Interviewer: What surface of the target does this antibody cover?

Designer: The target is a BON domain-containing protein from Gammaproteobacteria. The antibody's variable domains cover an alanine-rich helix, the loop after it and nearby charged residues.

Interviewer: The target sequence is: MMVGGAAAGGYQLGKDERSASQVTRDGATTASIKSRLIADKLVSAFNVNVDTYENRVTLRGTVGSYAARARAAAIANEVDAVVAVDNQLKVVNSR

The starting antibody is: VH: EVQLVESGAEVKKPGSSVKVSCKASGGIFSSYLISWVRQAPGQGLEWMGRIGQLSGTARYAQKFQGRVTITADESTSTAYMELSSLRSEDTAVYYCARTDPNLPRAVFDYWGQGTTVTVSS VL: QSALTQPASVSGSLGQSVTISCTGTSSDVGRLLLVSWYQQHPGKAPNLMIYDSNRASGVSNRFSGSKSGNTASLTISGLQAEDEADYYCSSYVERKGTVFGGGTKLTVL

Folding the sequences together gives this model.
């Protein structure tokens, strides 16, 4: 099989209008951000979900402070391919 | 509130250097991107470069590569831009501008008041 | 020469609408993923008006941003005298950094 054969079904591809190279670049961007988040002393304590679509990064999950929330986005922004970070992280106040 | 306060006006001779400071208050300085943008009299805005506070790594516009150095001091919440080998065409207002990393990179939500640099012989 | 092209000037009468365009002119900018808009009055620093399609805090709903293809547009409805200013678009270009359009002078007649 010459091309493309890894895709499971059209359902996933029918909503994604990115080129194959853009999908690969977005995956590499996600991996780079995840690696940096795991290495960071402040942010590594939290489970931060990272998704990249057309060089736009979305961060989801919970963190324990506004400092951690801001730092997660700063880490994502150090990756050159990133054009925008949509920071959907929630800060959880325990009582 | 976030404020960016720049150093005072400078008059310089051709061939010399200028270093402009930008002191930030408010927000979390280590998460900022600080850019430098200049505007010659009667001209448009021209991005010179930026620094990411986390890594301390600067990026420069091609036109200024080799003449501009952008640095930051987290302990004083101050960014600096130094432009060397000045010539009359470098006469301009120099702005610092902030991007919050939670906003897109082309978004400058706070600006300094501008520093006038005049290069005259 | 700018990677983002704006008209040099536009004009409109009080109460009317104007649109200022910002077009990417190279393959690097042809992926205009996000454009921001700034208003600058004489002697003042630029002020953020729009980023992508969002209004910055405190900006009147008379200002709106849109894009189609590689062209972003700033629309100002209900023109008022204080809207007379210079307007700049900006975008991030991977590996090159931030670029500004050349600016558009808006005259309110």
């Amino acid at each position: 099989m010459m091309v493309g054969g890894a895709a499971a079904g059209g359902y996933q591809l029918g909503k994604d209008e990115r080129s194959a190279s853009q999908v690969t670049r977005d995956g590499a961007t996600t991996a780079s951000i995840k690696s940096r988040l795991i290495a960071d002393k402040l942010v590594s304590a939290f489970n931060v979900n990272v998704d990249t679509y057309e060089n736009r990064v979305t961060l989801r999950g919970t963190v324990g402070s506004y400092a951690a929330r801001a730092r997660a986005a700063a880490i994502a922004n150090e990756v050159d391919a990133v054009v925008a970070v949509d920071n959907q992280l929630k800060v959880v106040n325990s009582r | 509130e976030v404020q960016l306060v720049e150093s005072g006006a400078e008059v310089k001779k051709p061939g010399s250097s200028v270093k402009v400071s930008c002191k930030a208050s408010g927000g979390i300085f280590s998460s900022y991107l600080i850019s430098w943008v200049r505007q010659a009299p009667g001209q448009g805005l021209e991005w010179m470069g930026r620094i990411g506070q986390l890594s301390g790594t600067a990026r420069y516009a091609q036109k200024f590569q080799g003449r501009v150095t952008i640095t930051a001091d987290e302990s004083t919440s101050t960014a600096y831009m130094e432009l060397s080998s000045l010539r009359s065409e470098d006469t301009a207002v120099y702005y610092c501008a902030r991007t919050d990393p939670n906003l897109p990179r082309a978004v400058f939500d706070y600006w300094g008041q501008g520093t006038t640099v005049t290069v005259s012989s | 020469q700018s990677a983002l092209t704006q008209p040099a000037s536009v004009s409109g009468s009080l109460g009317q609408s104007v649109t200022i365009s910002c077009t990417g002119t190279s393959s690097d900018v042809g992926r205009l993923l996000l454009v921001s808009w700034y208003q600058q009055h004489p002697g003042k620093a630029p002020n953020l008006m729009i980023y992508d399609s969002n209004r910055a805090s405190g900006v009147s709903n008379r200002f709106s941003g849109s894009k189609s293809g590689n062209t972003a547009s700033l629309t100002i409805s209900g023109l008022q005298a204080e809207d007379e200013a210079d307007y700049y678009c900006s975008s991030y270009v991977e590996r090159k950094g931030t670029v500004f359009g050349g600016g558009t002078k808006l005259t309110v007649l």

How should I read the trials?

Designer: The structures are modeled, and every binding effect is a prediction, not a measurement. Numbering is sequential along each chain. Residues marked heavy or light are the antibody's; the rest are the target's.

Interviewer: Is heavy L54I bad news for binding?

Designer: No, predicted binding rises, making this the incumbent, our best design so far. In CDR-H2, heavy Leu54 rests against Arg71, Ala74 and Ile75. Isoleucine keeps those partners, adding packing and a backbone hydrogen bond with Glu78. Branching closer to the backbone may suit this helix surface.

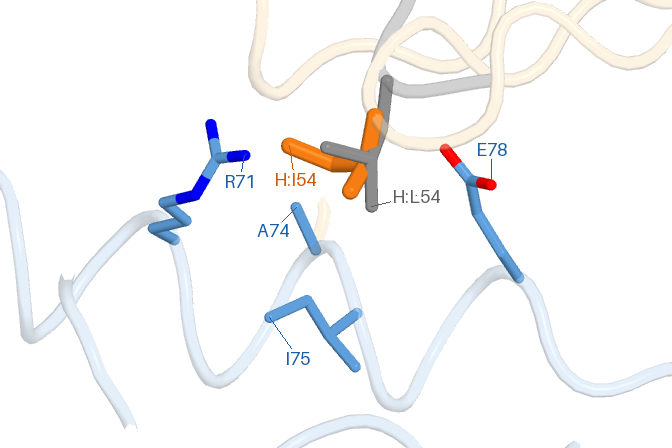
Heavy L54I, with the old side chain gray, the new one orange, and target Arg71, Ala74, Ile75 and Glu78 blue. Throughout, dashed lines are the polar contacts of just the one model drawn; the description keeps to bonds found in a majority of the models.

Interviewer: Does binding get worse or better with heavy I54M?

Designer: Worse, the prediction says. Methionine reaches Arg71 and Ala74 but loses Ile75 and Glu78, and its neighbors lose backbone hydrogen bonds to Glu78. A flexible, unbranched chain may brace the loop poorly. Isoleucine stays.

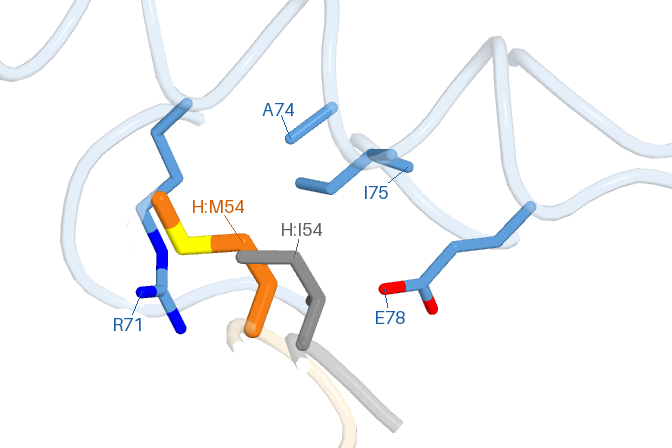
Heavy I54M beside target Arg71, Ala74, Ile75 and Glu78.

Interviewer: True or false: light L34V binds less tightly than the incumbent.

Designer: False; computed binding is roughly equal. The shorter CDR-L1 side chain only grazes Arg56, where leucine packed, suggesting that contact matters little. The incumbent stands.

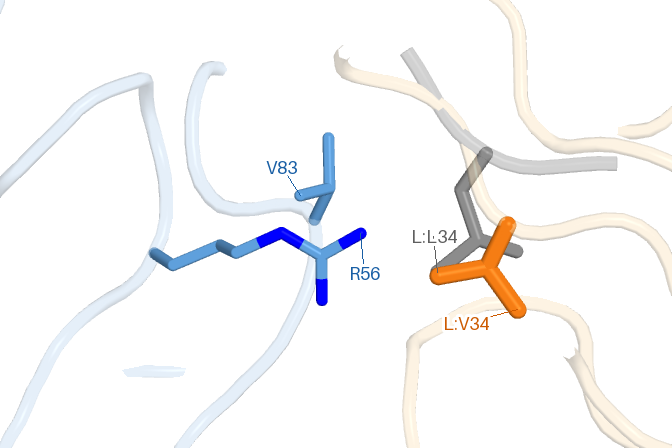
Light L34V near target Arg56 and Val83.

Interviewer: With light L33N, L34V and Y92R, does the antibody become less sticky?

Designer: It is predicted to be about equally sticky, so the trio is set aside. Light Asn33 gives up packing against Asn55 and Val83 and a backbone hydrogen bond to Arg56. Light Arg92, in CDR-L3, keeps tyrosine's bond to the Asp80 backbone but not its side chain. Both it and light Val34 meet Val83, perhaps compensating.

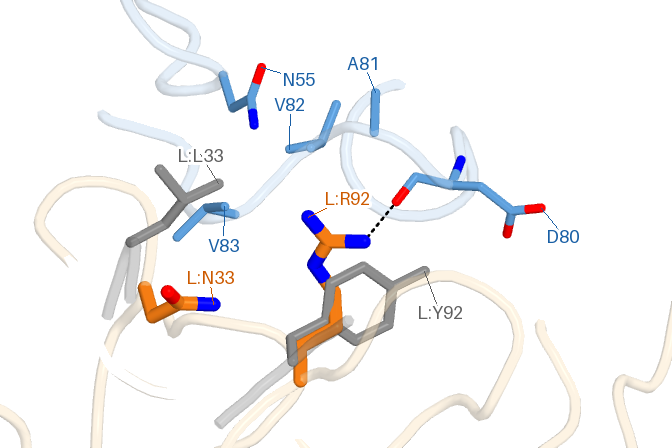
Light Y92R and L33N with target Asn55, Asp80 and Val83.

Interviewer: Is binding preserved with heavy D100S and light Y92W?

Designer: No, modeled binding is reduced, and neither is kept. Serine loses heavy Asp100's faint contact with Asn77. Tryptophan reaches Val83 but, lacking tyrosine's hydroxyl, drops the bond to Asp80's side chain. Heavy-chain packing along the helix also thins. Either substitution could be responsible.

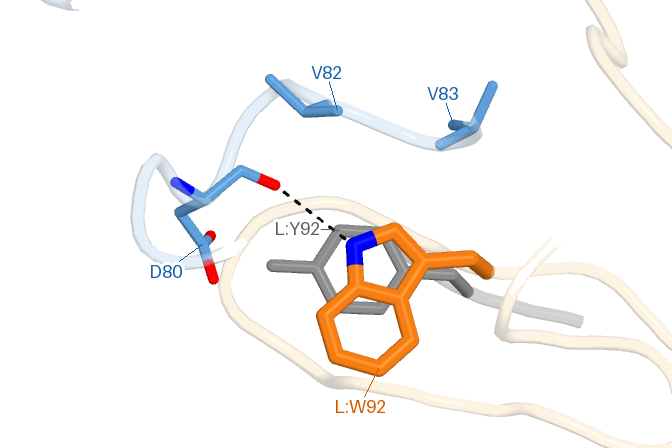
Light Y92W beside target Asp80, Val82 and Val83.

Interviewer: Do heavy S31F and R105P reduce affinity?

Designer: No, predicted affinity increases, and both are carried forward. In CDR-H1, heavy Phe31 covers Ala70, Arg71 and Ala74, a patch serine hardly reached. In CDR-H3, heavy Pro105 trades arginine's hydrogen bonds to the target backbone for packing against Asn77, Val82 and Val83. Both plausibly bury nonpolar surface, but this trial cannot divide the credit.

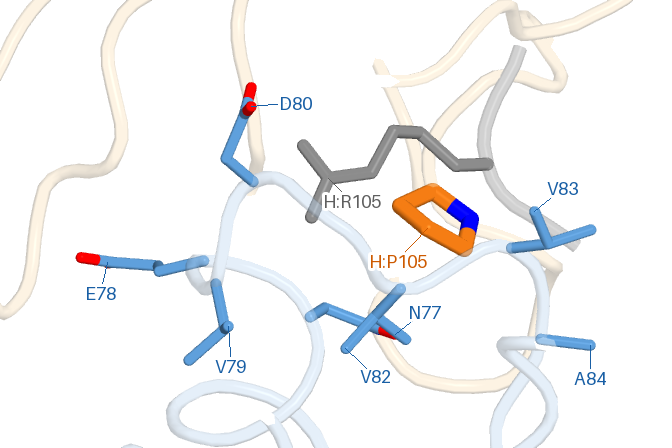
Heavy R105P with the target stretch from Asn77 to Ala84.

Interviewer: Are heavy F31S, heavy I54L and light R31D bad news?

Designer: Yes, computed binding suffers badly, so the incumbent stays. Heavy Ser31 surrenders the aromatic cover on the helix, while light Asp31 loses arginine's salt bridge to Glu54 and may repel it. Heavy Leu54 retains its helix contacts, although leucine ranked below isoleucine earlier. All three could contribute.

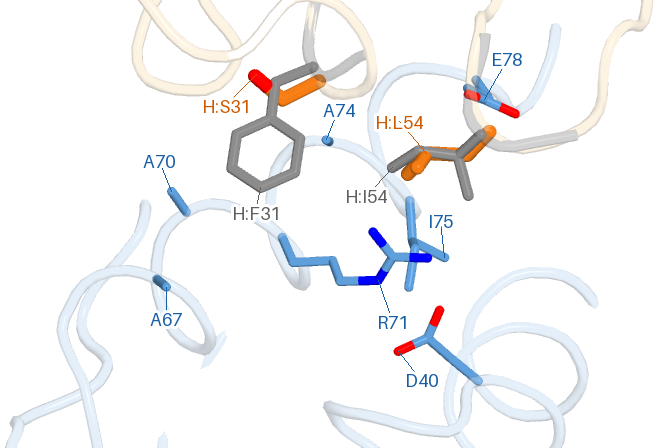
Heavy I54L and F31S near target Ala70, Arg71, Ala74, Ile75 and Glu78.

Interviewer: Worse or better with heavy P101F?

Designer: Better, by prediction, and it joins the incumbent. This CDR-H3 phenylalanine keeps proline's Ala74 contact and backbone hydrogen bond to Asn77 while extending to Ala70. The small alanines probably leave room for a ring to lie against the helix.

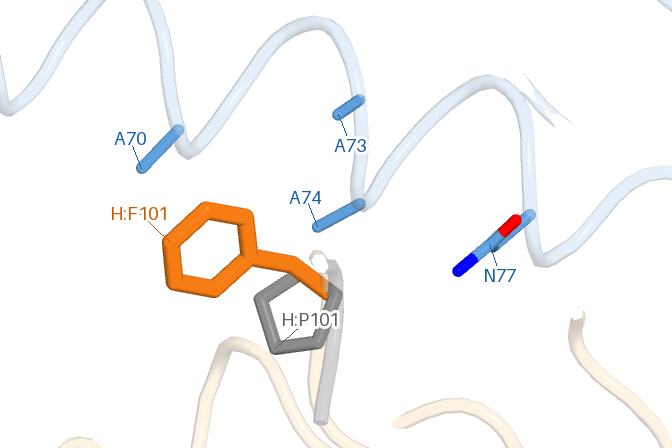
Heavy P101F beside target Ala70, Ala73, Ala74 and Asn77.

Interviewer: True or false: heavy P105W binds less tightly than the incumbent.

Designer: True, far less tightly in the model. Tryptophan forms hydrogen bonds with Asn77 and Asp80 but abandons proline's packing against Asn77, Val82 and Val83. This spot seems to prefer a compact, rigid residue, and proline remains.

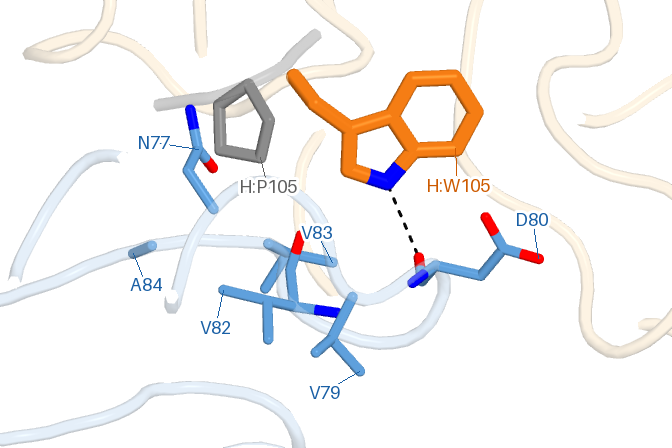
Heavy P105W among target Asn77, Asp80, Val82 and Val83.

Interviewer: Do heavy I54Q and light L33D make it less sticky?

Designer: Yes, it is expected to be much less sticky, and both are dropped. The contacts don't explain this well: glutamine keeps the helix partners, and aspartate gains a salt bridge to Arg56, though light Tyr92 loses Val83. Burying polar groups may carry a cost.

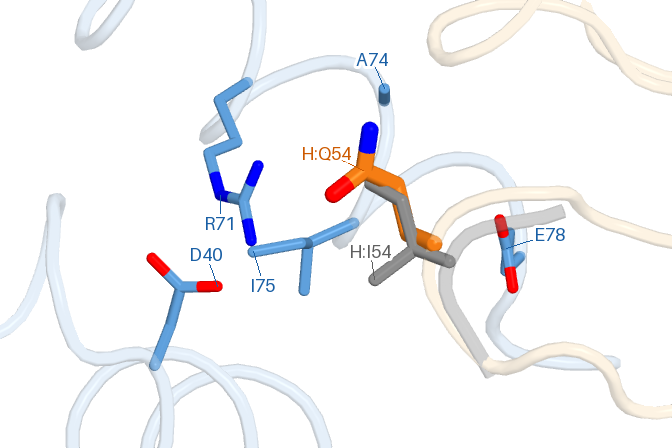
Heavy I54Q with target Arg71, Ala74, Ile75 and Glu78.

Interviewer: Is binding preserved with heavy Q53V, light L34V and light E94V?

Designer: Preserved and improved, as modeled, so all three are adopted. Heavy Val53 keeps the backbone hydrogen bond to Glu78, and light Val34 eases off Val83. Light Val94 exchanges a salt bridge with Arg25 for packing against Ala81, while heavy Arg50 gains a salt bridge to Asp80. Removing a negative charge near Asp80 may help, but that change is not isolated.

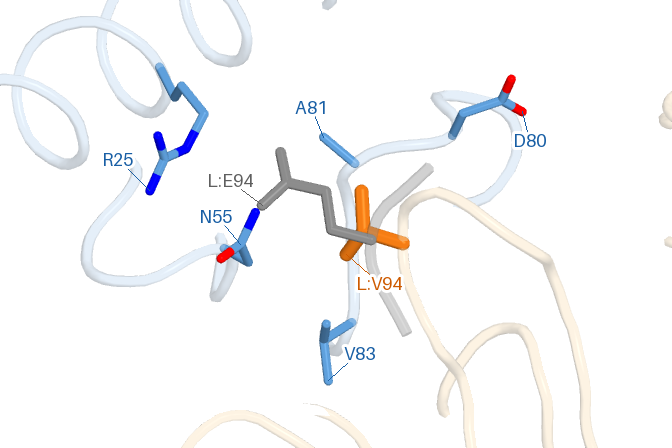
Light E94V near target Arg25, Asp80 and Ala81.

Interviewer: Does light L32F reduce affinity?

Designer: No, computed affinity seems steady. Leucine merely brushes Val83, whereas phenylalanine lies against Glu54 and Arg56 and adds a backbone hydrogen bond to the latter. The extra contacts bring no clear benefit, so leucine stays.

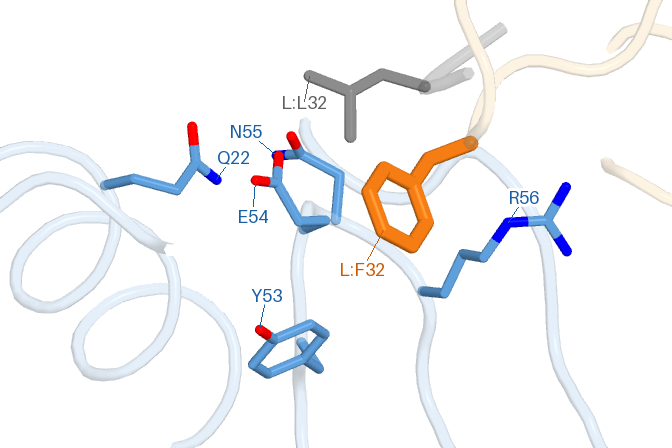
Light L32F beside target Glu54, Asn55 and Arg56.

Interviewer: Is light K96S bad news?

Designer: The prediction is neutral, leaving the incumbent unchanged. Neither residue at this CDR-L3 position touches the target consistently, which probably explains it.

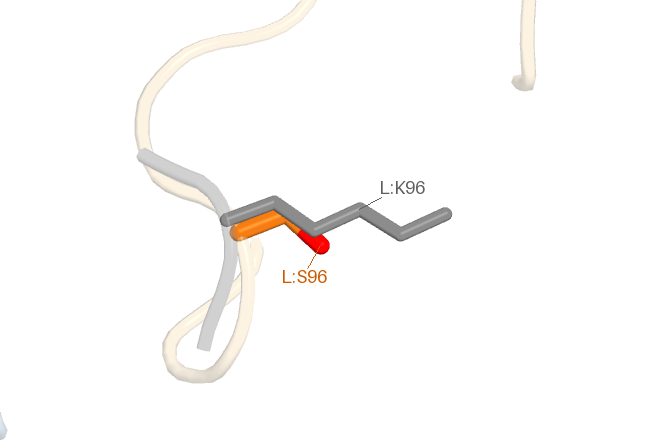
Light K96S, with no target residue close enough to draw.

Interviewer: Does binding get worse or better with heavy L33Y and V53I?

Designer: Far worse, by prediction, and neither is kept. In the incumbent, heavy Leu33 sits against Asn77 and Glu78, and heavy Val53 makes a backbone hydrogen bond to Glu78. The variant cannot be placed reliably on the target, so crowding by the larger side chains is only a guess.

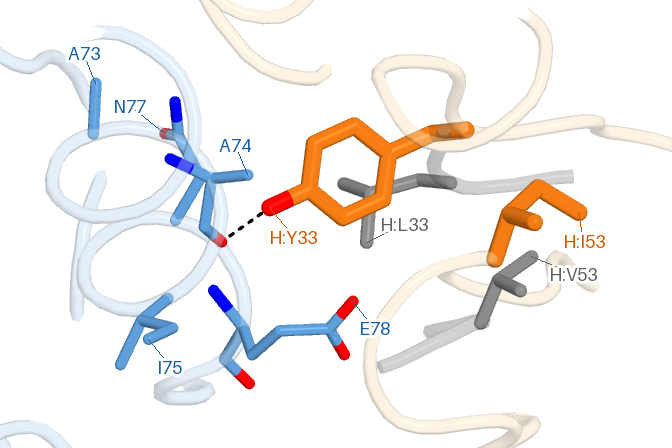
Heavy L33Y and V53I with target Ala74, Asn77 and Glu78.

Interviewer: True or false: combining heavy L33A, heavy I54L and light V94N weakens binding.

Designer: True; predicted binding falls sharply, and the incumbent holds. Heavy Ala33 no longer reaches Asn77 or Glu78, heavy Leu54 loses Ala74, and light Asn94 shifts from Ala81 to Arg25. Both heavy Phe101 and heavy Pro105 shed some packing too, suggesting a broadly looser fit.

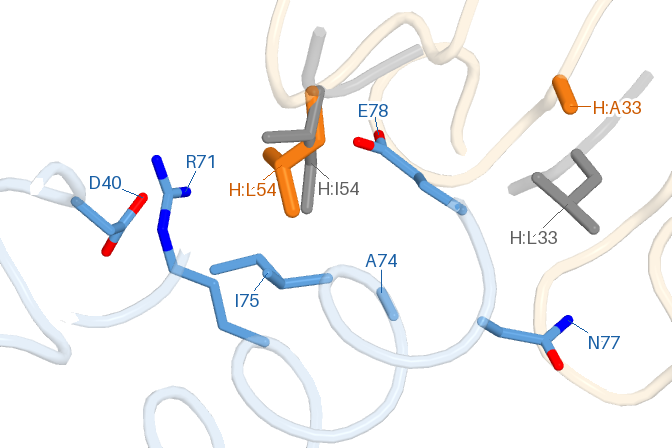
Heavy I54L and L33A near target Arg71, Ala74, Asn77 and Glu78.

Interviewer: Which design comes out best overall?

Designer: The one carrying heavy S31F, Q53V, L54I, P101F and R105P with light L34V and E94V. It is predicted to bind far better than the start, with a confidently modeled interface.

Its sequence is: VH: EVQLVESGAEVKKPGSSVKVSCKASGGIFSFYLISWVRQAPGQGLEWMGRIGVISGTARYAQKFQGRVTITADESTSTAYMELSSLRSEDTAVYYCARTDFNLPPAVFDYWGQGTTVTVSS VL: QSALTQPASVSGSLGQSVTISCTGTSSDVGRLLVVSWYQQHPGKAPNLMIYDSNRASGVSNRFSGSKSGNTASLTISGLQAEDEADYYCSSYVVRKGTVFGGGTKLTVL

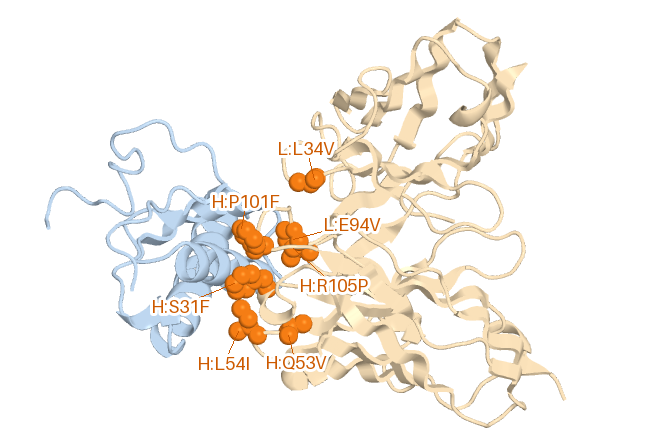
The final complex, with the target pale blue, the antibody pale orange and side chains that differ from the start as orange spheres.

Interviewer: What does this target want from a binder?

Designer: The predictions favor nonpolar cover along the helix from Ala70 to Glu78. Single substitutions support isoleucine at heavy 54 and phenylalanine at heavy 101, plus compact proline at heavy 105 against Val82 and Val83. Phenylalanine at heavy 31, medium-sized leucine at heavy 33 and valine at light 94 have support only from combined changes.

Around that core, the favored design has polar partners: heavy Arg50, heavy Arg59 and light Tyr92 for Asp80, the CDR-H2 backbone for Glu78, and light Arg31 for Glu54. Light 32, 34 and 96 appear to tolerate the changes tried.

The predictions argue against methionine at heavy 54 and tryptophan at heavy 105. Less directly, they discourage a polar residue at heavy 54, resizing heavy 33 and placing an acid at light 31.